Shaping a minibinder against ribosomal protein bS6

The surface covered by this binder spans a beta sheet, the sheet's exposed edge, a neighboring helix and a loop, with a mix of hydrophobic and charged side chains. It belongs to bS6, a protein of the small ribosomal subunit, here from Chloroflexota.

The target sequence was: MDQIRKYELVMAITPMSNEDEINSVLEKIESYINKNGGELTERDNWGIKRLSYPIQKSNEGNYVRTLFSLQASAVKELEVMLNLTEEVLLHMVSKV

The 64-residue minibinder started as: MKIILDGASFDVEFDEVYDVISNYLRRNGSPELTFTVEGVDDEDEILAILSILQKAKKEFEANQ

Every structure and outcome here was computed, and no affinity was measured. In each round, a script made mutations in the current lead, the best design up to that point.

Round 1 made L53N+K57R in the binder's second helix. The starting design could not be placed reliably on the target, so the contacts of its residues were unknown. Predicted binding was reduced. The variant's placement was also uncertain, leaving no structural explanation.

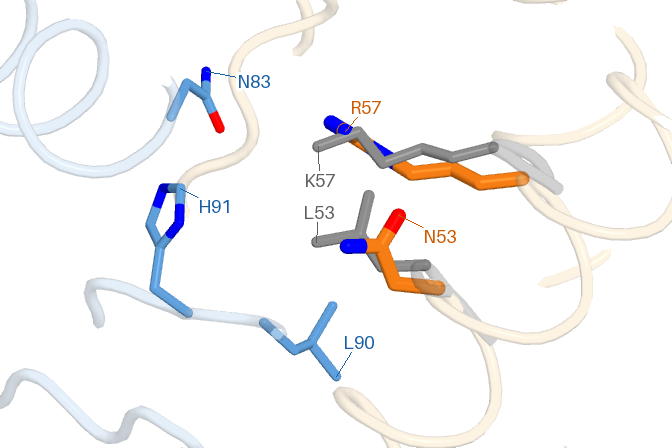
Binder mutations L53N+K57R with target N83, L90 and H91, showing old side chains in gray, new ones in orange and target residues in blue. In every panel, a dashed line is a polar contact in that particular model; the text follows the consensus of the predictions, so the two can differ.

Round 2 tried I49K+L53F, replacing two aliphatic residues of the same helix with a charged one and an aromatic one. This reduced predicted binding, and no dependable model emerged to show why.

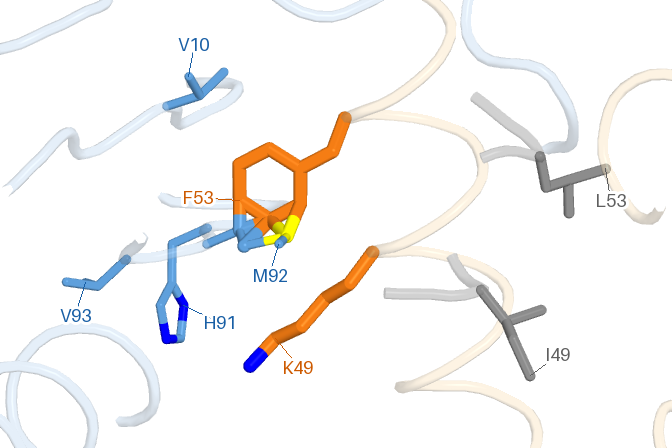
I49K+L53F with target V10, H91, M92 and V93, the old binder overlaid on the new pose.

In round 3, F35I+L47Y removed a ring from the binder's third strand and added one to its second helix. Predicted binding was again reduced, with the contacts still unresolved.

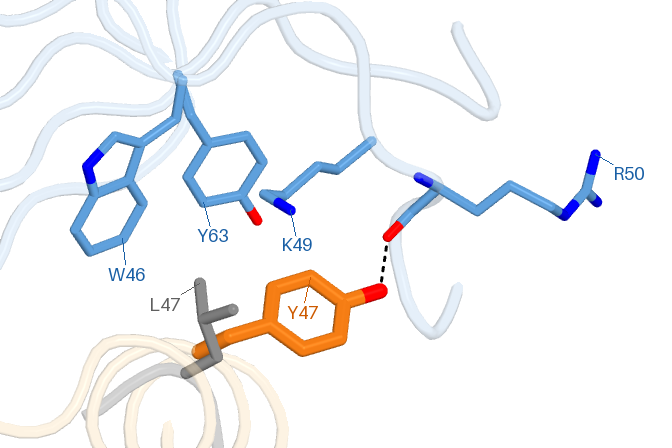
L47Y with target W46, K49, R50 and Y63.

Round 4, T36I+I46T, made that strand more hydrophobic and that helix more polar. Predicted binding was essentially unchanged. The binder still had no clear position, and the starting design remained the current lead.

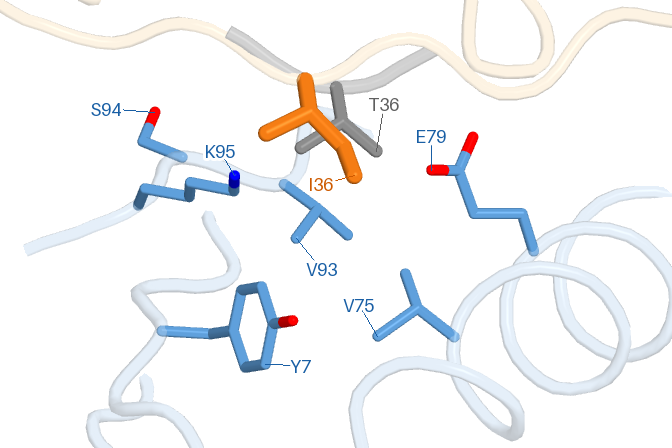
T36I with target Y7, V75, E79, V93, S94 and K95.

Round 5 brought E32A+L47E, taking a negative charge off a binder loop and putting one on the second helix. The pair reduced predicted binding, without a trustworthy structure to interpret.

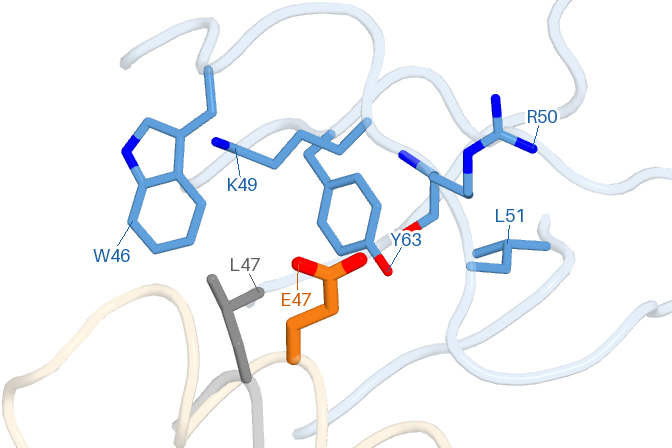
L47E with target W46, K49, R50, L51 and Y63.

Round 6 made E43R+K58H, reversing a charge near one end of the second helix and replacing a lysine near the other. Predicted binding improved, and this design became the current lead. It also had a well-defined pose, with binder R43 against target W46 and binder H58 against target Y53. Arginine and histidine both have flat groups that can lie on aromatic rings, which may have helped seat the helix, although R43 also sat near the like charge of target K49. Neither mutation could be credited alone.

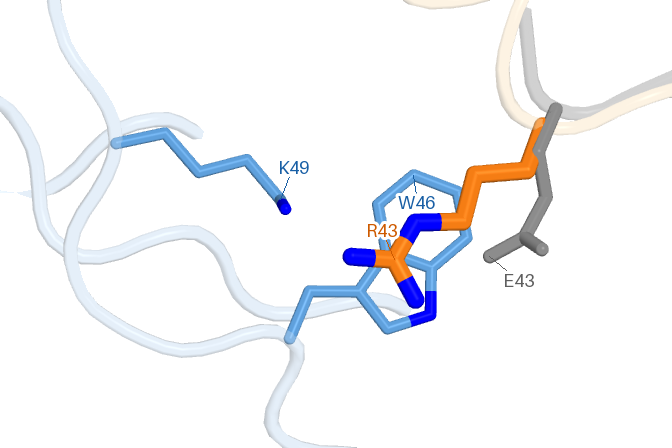
E43R with target W46 and K49.

Round 7 tested E38Y+L47H. Binder E38, on the third strand, had formed a salt bridge with target K95, while binder L47 rested against target W46, K49 and Y63. Predicted binding was sharply reduced, and the pose became uncertain. Losing the charge pair, making a packing residue more polar, or both could have been responsible.

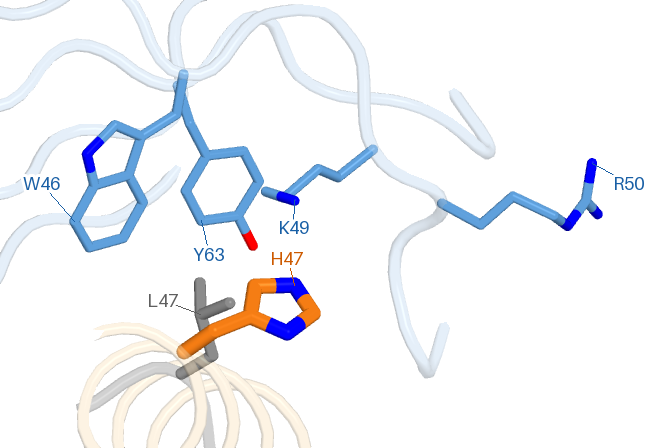
L47H with target W46, K49, R50 and Y63.

Round 8, L47N+L50M, changed the same leucine and its neighbor one helical turn along, which had touched target V10, H91 and M92. Predicted binding was greatly reduced here too, and the binder could no longer be placed. Asparagine is probably a poor substitute for leucine against aromatic rings. Every replacement of binder L47 had come with a loss, though always alongside a second mutation.

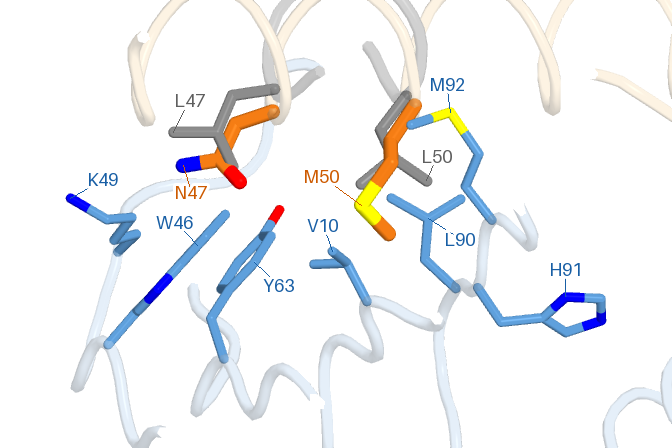
L47N+L50M with target V10, W46, K49, Y63, L90, H91 and M92.

Round 9 introduced F35M+R43K. Binder F35 had contacted target M92 and made a backbone hydrogen bond to target E79, while binder R43 lay on target W46. The result was improved predicted binding, and both mutations were carried forward.

Binder M35 kept the M92 contact but not the hydrogen bond, and binder K43 stayed on W46, still near target K49. Elsewhere, binder T34 left target K76 to touch V80 and hydrogen bond with E79, and binder Q54 gained a hydrogen bond to the backbone of target S52. A flexible methionine may have let the strand settle differently, but its effect was not separated from that of R43K.

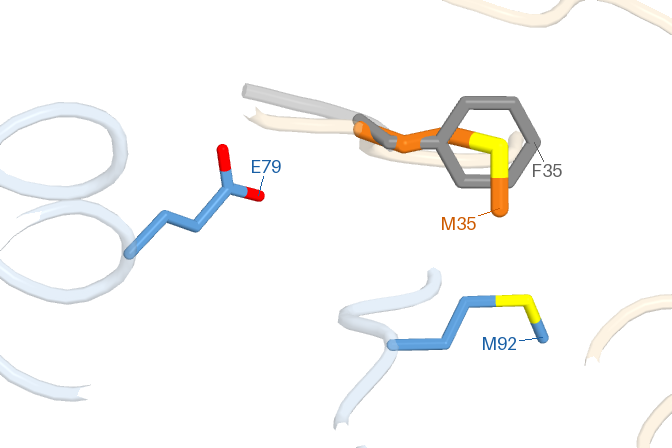
F35M with target E79 and M92.

Round 10 made the single mutation V40Y in a binder loop, where valine had only grazed target S94. Predicted binding was strongly reduced. Tyrosine made the same marginal contact, so the interface did not explain the loss. One possibility is that the binder's own loop could not accommodate the ring.

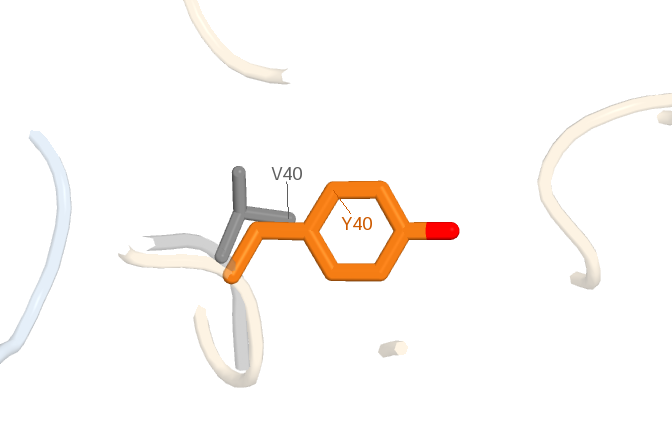
V40Y, with no target residue near enough to be drawn.

In round 11 came L33A+M35L. The backbone of binder L33, in a loop, had hydrogen bonded to target N83, and binder M35 lay against target M92. These mutations reduced predicted binding. L35 still reached M92, but A33 had no consistent target contact and binder T34 lost target V80, suggesting that this stretch had loosened from the target's helix.

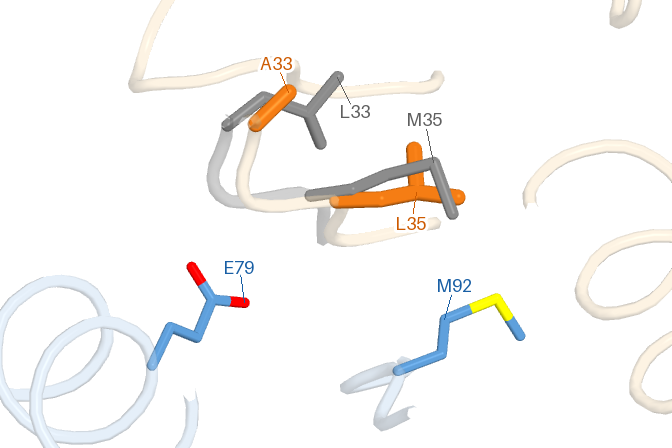
L33A+M35L with target E79 and M92.

Round 12 tried D6E+S51N. Binder D6, in a loop, had made a backbone hydrogen bond to target K76, and binder S51, on the second helix, a hydrogen bond to target S52. Predicted binding stayed about the same, so neither mutation was kept. E6 formed a salt bridge with K76 and N51 retained the bond to S52, apparently an even exchange of polar contacts.

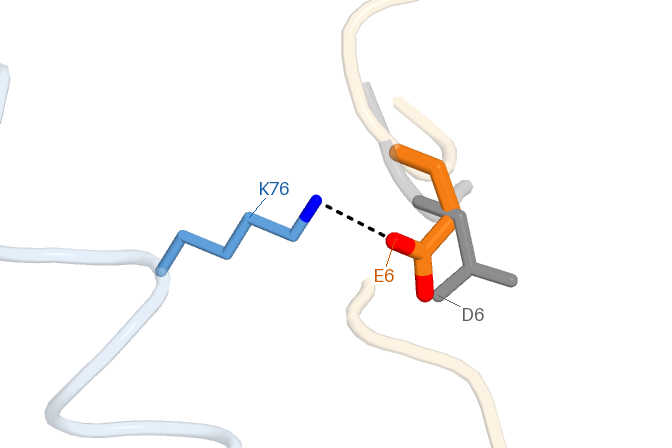
D6E with target K76.

Round 13, M35F+K43Q, restored the phenylalanine facing target M92 and neutralized the binder lysine lying on target W46 near K49. Predicted binding was reduced. Both packing contacts survived and F35 regained its backbone bond to target E79, but binder T34 returned to target K76, giving up V80 and its own bond to E79. This reversal of round 9 suggested that position 35 influenced how T34 sat. Any benefit from removing the like charge was not enough to offset the loss.

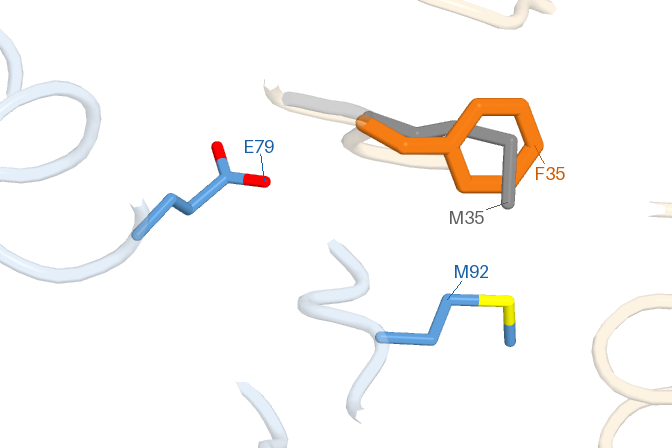
M35F with target E79 and M92.

Round 14 made S51Y, replacing the small binder residue that hydrogen bonded to target S52. It reduced predicted binding. The tyrosine leaned on S52 and bonded instead to the backbone of target R50. A short polar side chain able to bond with S52, as serine and asparagine both did, seemed the better fit.

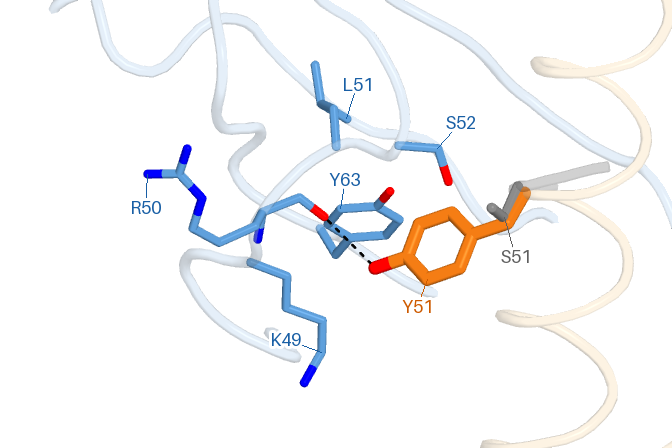
S51Y with target K49, R50, L51, S52 and Y63.

Round 15 combined I46T+S51D on the second helix, where binder I46 had touched target V10 and M92 and binder S51 bonded to target S52. Predicted binding improved, making this the current lead. T46 and D51 kept those same partners, so the contacts offered no clear cause. Aspartate's charge might suit a region near target K49 and R50, though no salt bridge appeared. I46T had also been part of the neutral pair in round 4, but was never tested alone.

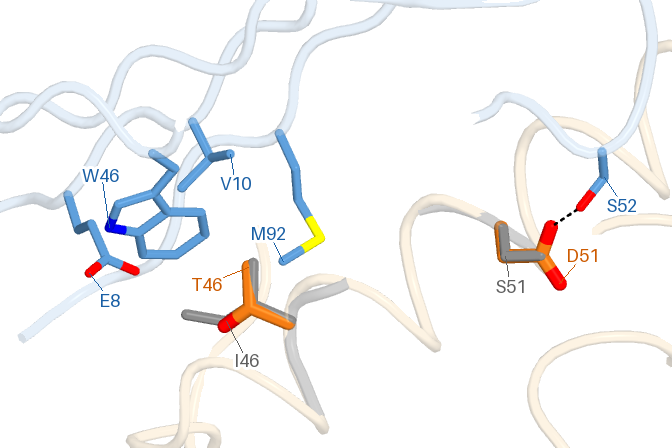
I46T+S51D with target E8, V10, W46, S52 and M92.

Round 16 tested V37D+K55W. Binder V37 had rested on target M92 while its backbone hydrogen bonded to the backbones of target V93 and K95, pairing the two proteins' strands. Binder K55 lay against target Y53. Predicted binding was severely reduced, and no reliable pose remained. Aspartate is a poor strand former and costly to bury, so it plausibly disrupted the pairing, although the bulky tryptophan may have contributed.

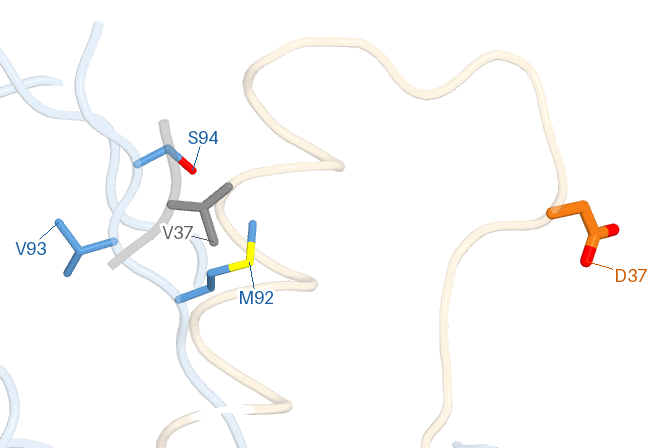
V37D with target M92, V93 and S94, the variant overlaid on the earlier design's pose.

Round 17 shortened a side chain on the second helix by one carbon with Q54N. Binder Q54 had hydrogen bonded to the backbones of target S52 and Y53 and touched target S52, I55 and L90. Predicted binding was improved, and the mutation was kept. N54 retained the Y53 bond and the L90 contact, let go of S52 and I55, and now also rested against Y53. Binder L53 gained a contact with target L90, so the shorter amide may have let the helix sit more snugly.

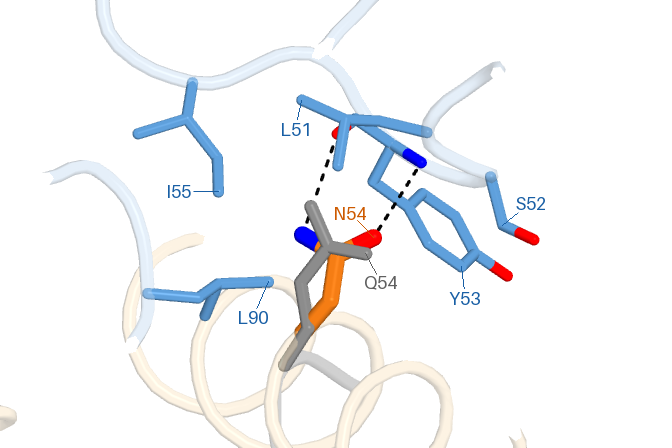
Q54N with target L51, S52, Y53, I55 and L90.

That design, carrying F35M+E43K+I46T+S51D+Q54N+K58H, was the best overall, with a confidently modelled interface and predicted binding greatly improved over the start.

Its sequence was: MKIILDGASFDVEFDEVYDVISNYLRRNGSPELTMTVEGVDDKDETLAILDILNKAKHEFEANQ

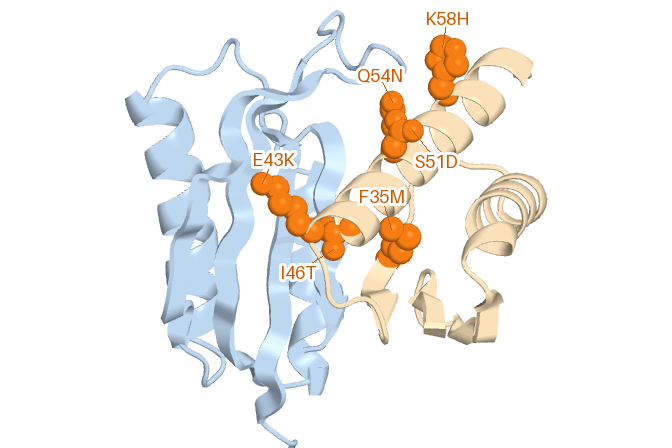
The whole final complex, with the target in pale blue, the binder in pale orange and side chains that differ from the start as orange spheres.

Taken together, the predictions favored a binder that met this target with a strand and a helix. On the strand, that meant a hydrophobic, strand-forming V37 pairing with target V93 and K95, an acidic E38 facing target K95, and methionine at 35 on target M92. Binder threonines 34 and 36 engaged the target's helix around E79.

On the binder's helix, the predictions favored leucines at 47 and 50, covering the patch formed by target V10, W46, Y63 and M92, with binder I49 and L53 reaching target M92 and L90. Position 46 accepted a small threonine. A long side chain at 43 lay on target W46 and histidine at 58 on target Y53, while short polar residues at 51 and 54 hydrogen bonded to the target's loop at S52 and Y53.

The clearest things to avoid were tyrosines at binder positions 40 and 51, each of which reduced predicted binding on its own. Paired mutations argued more tentatively against replacing L47 or the aliphatic residues near it, putting a charge at 37, removing the acid at 38, or trimming L33.